# Substitutions in a nanobody against a DUF1653 domain-containing protein

The target was a DUF1653 domain-containing protein: MKSANEDYCGKYQHFKNKNLYEVIGVARHSETLEEMIIYKALYECEEFGKDQIWVRPKIMFFEQVEYEGSIVPRFMKIS

The starting nanobody, numbered sequentially along its chain, was: EVQLVESGGGVVQPGGSLRLSCVASRIDIRFRLMAWYRQTPGNQRDWLATISTGGITKYADSVKGRFTVSRDNAKNTVYLQMNSLRPEDTALYYCRDVMDDYWGQGTLVTVSS

All structures and effects on binding were computed, and are plausible estimates rather than measurements.

## Methionine 99 to phenylalanine

At first pass, changing methionine 99 to phenylalanine in CDR3 seemed neutral for predicted binding. The ring preserved the contact with target Trp54, and the backbone hydrogen bond to target His14 survived. Contact with target Tyr39 was lost at no evident cost, and the starting design remained the current lead.

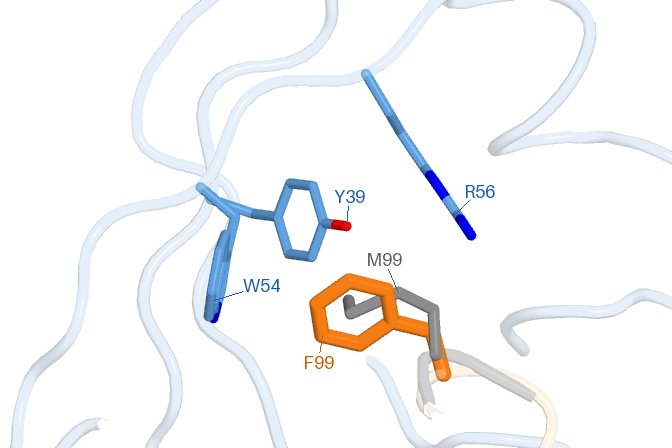
Methionine 99 (gray) to phenylalanine (orange), with target Tyr39, Trp54 and Arg56 (blue). The close-ups each come from a single predicted structure, whose polar contacts are dashed; the discussion ignores those that don't recur across predictions.

## Aspartate 101 to glutamine

Changing aspartate 101 to glutamine in CDR3 appeared to leave predicted affinity far lower. Glutamine still touched target Asn17 but lost the hydrogen bond to it, along with the backbone bond to target Lys16. Elsewhere, binder Trp47 lost its bond to target Glu47, and binder Arg32 neared target Arg56. Disturbed backbone pairing may explain why this mutant was set aside.

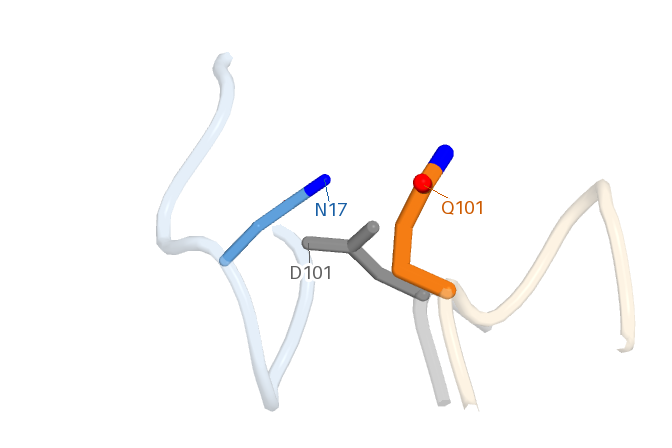
Aspartate 101 to glutamine, beside target Asn17.

## Phenylalanine 31 to glycine, methionine 99 to alanine and tyrosine 102 to tryptophan

With these substitutions in CDR1 and CDR3, the direction of predicted binding was downward. Gly31 gave up a faint contact with target Met60, and Ala99 no longer reached target Tyr39 or Trp54. Trp102 added target Tyr67 to its predecessor's partners, Phe15 and Lys16. Lost nonpolar contact at position 99 was a plausible cause, though not an isolated one.

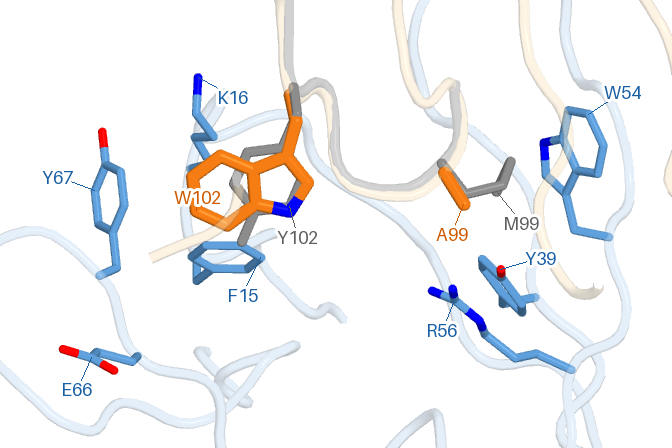
Tyrosine 102 to tryptophan and methionine 99 to alanine, with target Phe15, Lys16, Trp54 and Tyr67.

## Aspartate 101 to phenylalanine

For modelled binding, aspartate 101 to phenylalanine was neutral, and it was not retained. The ring lay against target Asn17 without hydrogen bonding to it, while the backbone bond to target Lys16 persisted. Comparison with glutamine suggested that this backbone bond mattered more than the side chain's charge.

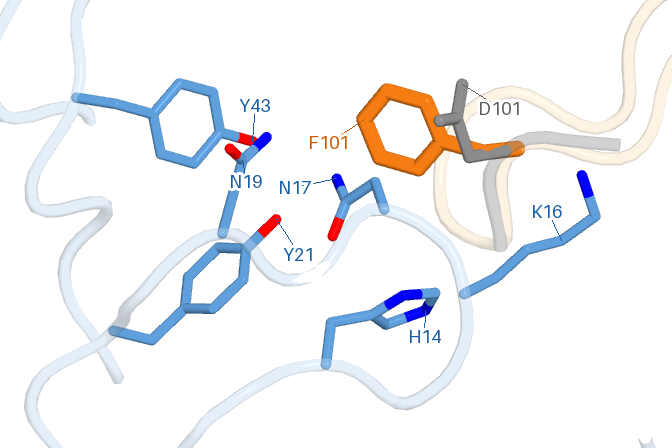
Aspartate 101 to phenylalanine, with target Lys16, Asn17 and neighbouring residues.

## Aspartate 100 to leucine

On a first reading, aspartate 100 to leucine in CDR3 seemed to hurt predicted binding severely. The aspartate had formed salt bridges with target Arg56 and Arg74, hydrogen bonded to target His14 and rested against target Phe15. Leucine is similar in shape but offers neither charge nor side-chain hydrogen bonding, and the mutant could not be placed reliably on the target.

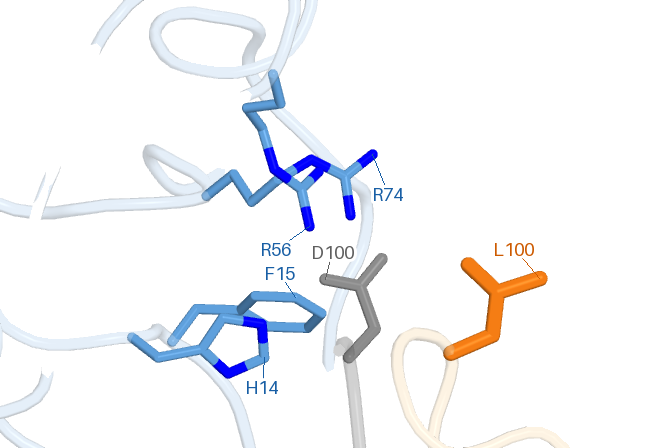
Aspartate 100 to leucine, with target His14, Phe15, Arg56 and Arg74.

## Methionine 99 to isoleucine, aspartate 100 to tryptophan and aspartate 101 to glutamate

These adjacent CDR3 substitutions appeared to leave computed affinity much lower. The original stretch had hydrogen bonded to target His14, Lys16 and Asn17, whereas the mutant had no dependable binding geometry. Losing binder Asp100 may have sufficed, and the acid at position 101 did not compensate.

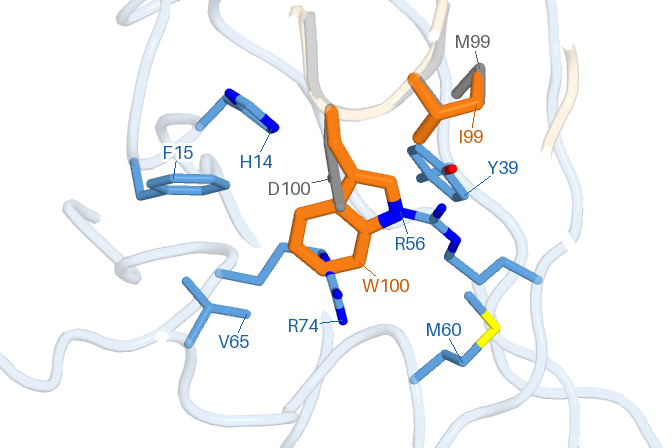
Aspartate 100 to tryptophan and methionine 99 to isoleucine, overlaid on the current lead's pose near target His14, Arg56 and Arg74.

## Arginine 32 to serine, aspartate 100 to isoleucine and tyrosine 102 to isoleucine

Under this combination, predicted binding moved sharply downward. Ser32 removed a positive charge from beside target Arg74, but Ile100 removed that arginine's salt-bridge partner, and Ile102 replaced the ring lying against target Phe15 and Lys16. The resulting complex was too uncertain to show new contacts.

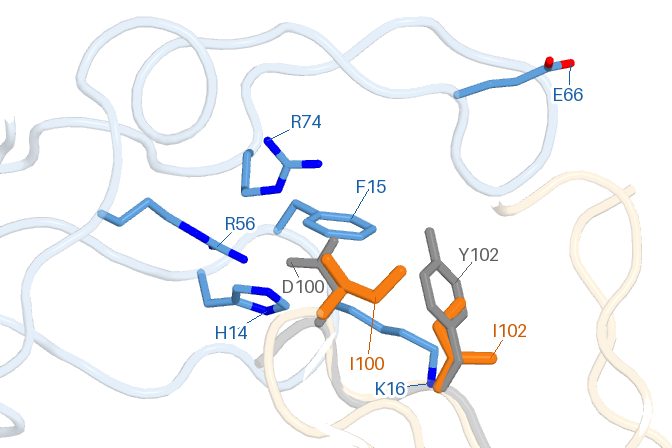
Aspartate 100 and tyrosine 102 each to isoleucine, overlaid on the current lead's pose near target Phe15, Lys16 and Arg74.

## Phenylalanine 31 to tyrosine

For predicted binding, phenylalanine 31 to tyrosine in CDR1 was neutral. Either ring only grazed target Met60, so the added hydroxyl presumably had little to engage. The current lead was unchanged.

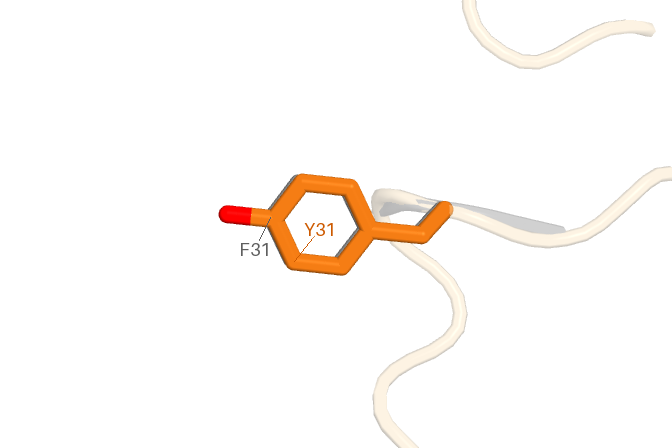
Phenylalanine 31 to tyrosine, with no target residue near enough to draw.

## Arginine 32 to glycine, leucine 33 to tyrosine and aspartate 100 to alanine

At a glance, these substitutions seemed to do great harm to modelled binding. In CDR1, Leu33 had contacted target Phe48, but the mutant adopted no convincing pose in which to judge tyrosine there. Alanine removed the carboxylate at position 100, again the likeliest cause, although the CDR1 substitutions may have contributed.

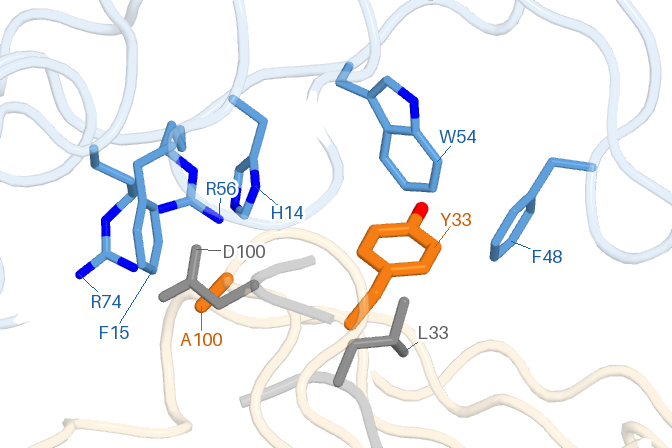
Aspartate 100 to alanine and leucine 33 to tyrosine, with target His14, Phe48, Arg56 and Arg74.

## Aspartate 100 to threonine

Aspartate 100 to threonine appeared to leave expected affinity far lower. The network with target His14, Arg56 and Arg74 gave way to an unresolved interface. A small polar side chain thus served no better than leucine, suggesting a need for the carboxylate itself.

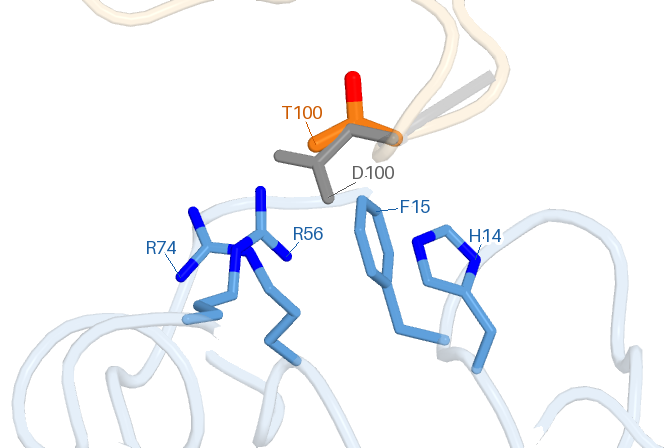
Aspartate 100 to threonine, overlaid on the current lead's pose near target His14, Arg56 and Arg74.

## Arginine 26 to lysine

With arginine 26 to lysine in CDR1, predicted binding moved in neither direction. Arginine had formed a salt bridge with target Glu66, while lysine found no lasting partner. The bridge probably contributed little, as is common for exposed ion pairs, and arginine stayed in the current lead.

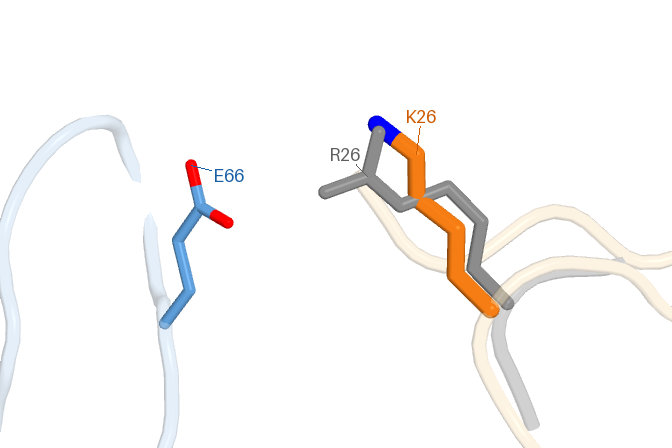
Arginine 26 to lysine, near target Glu66.

## Aspartate 100 to lysine

For computed binding, aspartate 100 to lysine was strongly detrimental. It put a positive charge where an acid had paired with target Arg56 and Arg74, and no trustworthy complex emerged. Repulsion was possible, but uncharged replacements had also fared very badly, so losing the carboxylate seemed explanation enough.

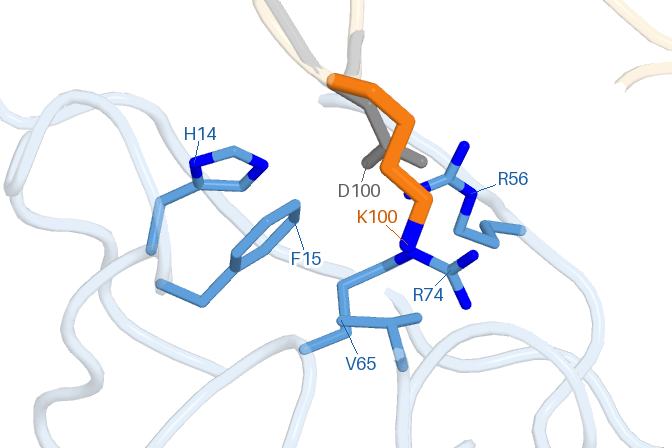
Aspartate 100 to lysine, overlaid on the current lead's pose near target His14, Arg56 and Arg74.

## Arginine 32 to tyrosine

On first inspection, arginine 32 to tyrosine in CDR1 seemed to help predicted binding. Arginine had held a like charge close to target Arg74, whereas tyrosine hydrogen bonded to that residue and leaned against target Met60. A repulsion had apparently become an attraction. Binder Glu1 also gained a backbone hydrogen bond to target Glu66, and this mutant became the current lead.

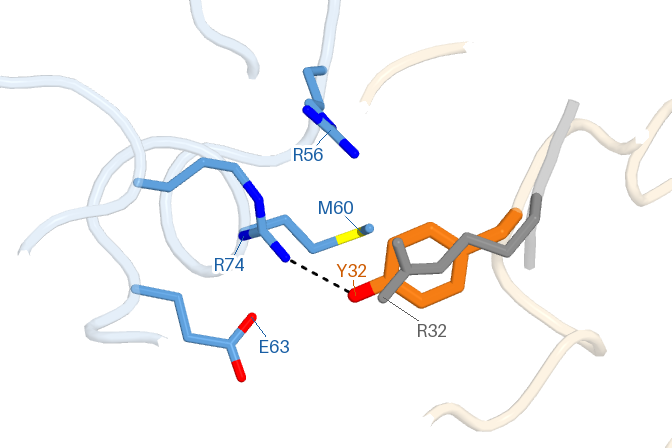
Arginine 32 to tyrosine, with target Arg56, Met60, Glu63 and Arg74.

## Threonine 50 to asparagine, methionine 99 to tryptophan and tyrosine 102 to phenylalanine

Added to the current lead, these substitutions appeared to leave predicted affinity higher. Trp99 kept the contacts with target His14 and Trp54 and extended to target Phe48. Phe102 stayed against target Phe15 and Lys16 and gained target Tyr67.

In CDR2, Asn50 merely brushed target Glu47, to which threonine had hydrogen bonded, and binder framework residues Tyr37 and Trp47 lost their bonds to it as well. Broader aromatic contact may have outweighed these losses, though no single substitution could be credited. All three were carried forward.

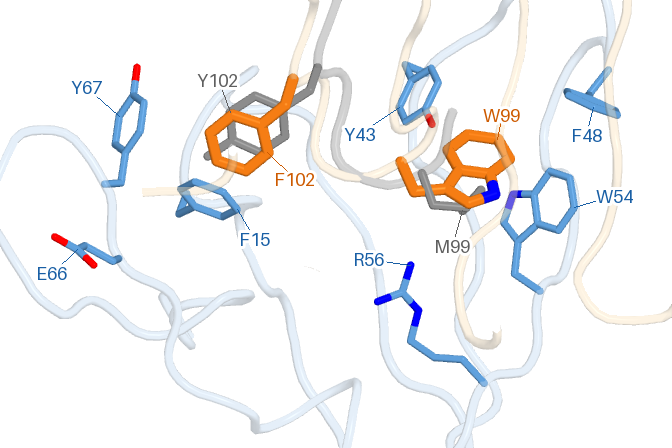
Methionine 99 to tryptophan and tyrosine 102 to phenylalanine, with target Phe15, Phe48, Trp54 and Tyr67.

## Tyrosine 32 to aspartate, tryptophan 99 to valine and aspartate 100 to leucine

For this mutant, the direction of modelled binding was steeply downward. It lacked the rings that had met target Met60, Phe48 and Trp54, as well as the aspartate paired with target Arg74, and its placement was unreliable. Leucine at position 100 had already been very damaging alone, and a new acid at position 32 brought no rescue.

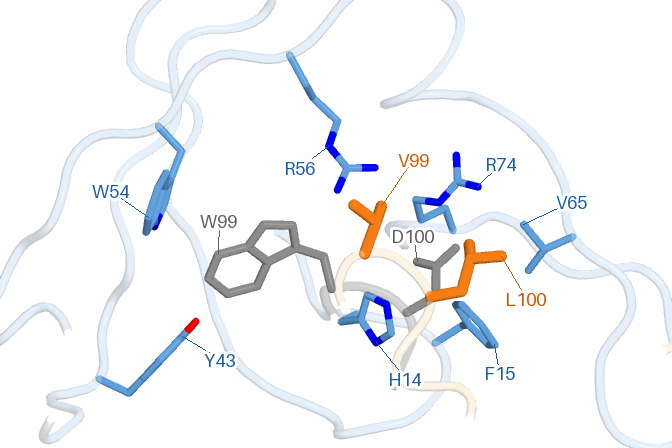
Tryptophan 99 to valine and aspartate 100 to leucine, overlaid on the current lead's pose near target His14, Trp54 and Arg74.

## Tyrosine 32 to threonine, asparagine 50 to histidine and tryptophan 99 to phenylalanine

For predicted binding, this combination was detrimental. Thr32 lost tyrosine's contacts with target Met60 and Arg74. Phe99 retained target His14 and Trp54 but not Phe48, which binder His50 only skimmed, much as asparagine had skimmed target Glu47. Binder Trp47 regained contact with that glutamate, but the shorter reach at positions 32 and 99 probably counted for more.

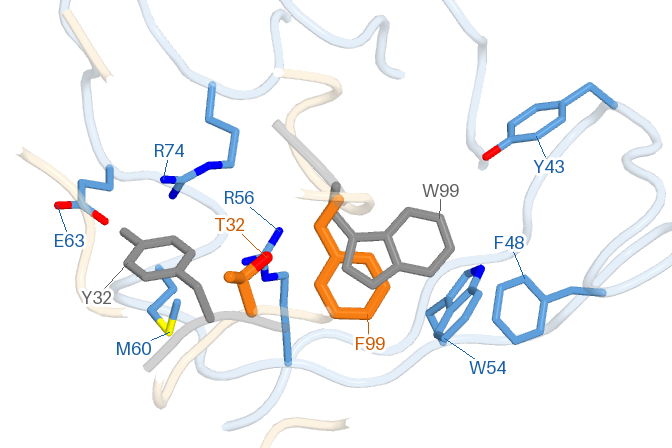
Tryptophan 99 to phenylalanine and tyrosine 32 to threonine, with target Phe48, Trp54, Met60 and Arg74.

## The resulting design and the target's preferences

The best design combined arginine 32 to tyrosine, threonine 50 to asparagine, methionine 99 to tryptophan and tyrosine 102 to phenylalanine. It was predicted to bind far better than the starting nanobody, through a confidently modelled interface.

Its sequence was: EVQLVESGGGVVQPGGSLRLSCVASRIDIRFYLMAWYRQTPGNQRDWLANISTGGITKYADSVKGRFTVSRDNAKNTVYLQMNSLRPEDTALYYCRDVWDDFWGQGTLVTVSS

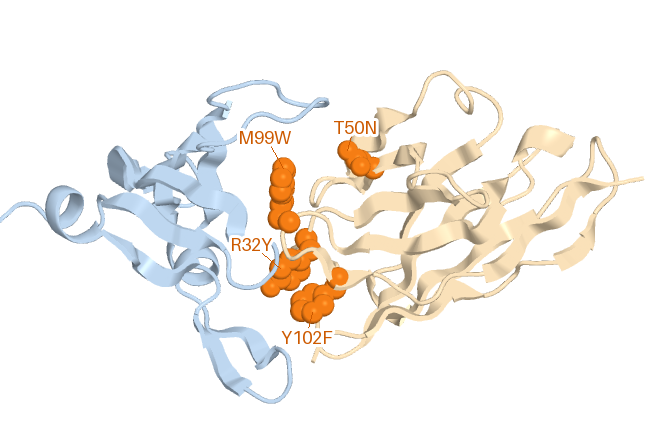
The final complex, with the target pale blue, the binder pale orange and the substituted side chains as orange spheres.

Above all, the predictions favored aspartate at binder position 100, facing target His14 and Arg74. Every mutant lacking it fared far worse, whether the replacement was small, polar, hydrophobic or basic. Around this anchor they favored aromatic side chains: tyrosine at 32 against target Met60 and Arg74 and, on the evidence of combined substitutions, tryptophan at 99 against target Phe48 and Trp54 and phenylalanine at 102 against target Phe15, Lys16 and Tyr67.

Binder position 101 accepted aspartate or phenylalanine, both of which kept the backbone bond to target Lys16. Positions 26 and 31 tolerated conservative substitutions, and hydrogen bonds to target Glu47 appeared dispensable. Besides the loss of Asp100, the predictions argued against arginine at binder position 32, glutamine at 101 and, more tentatively, small side chains at 32 and 99.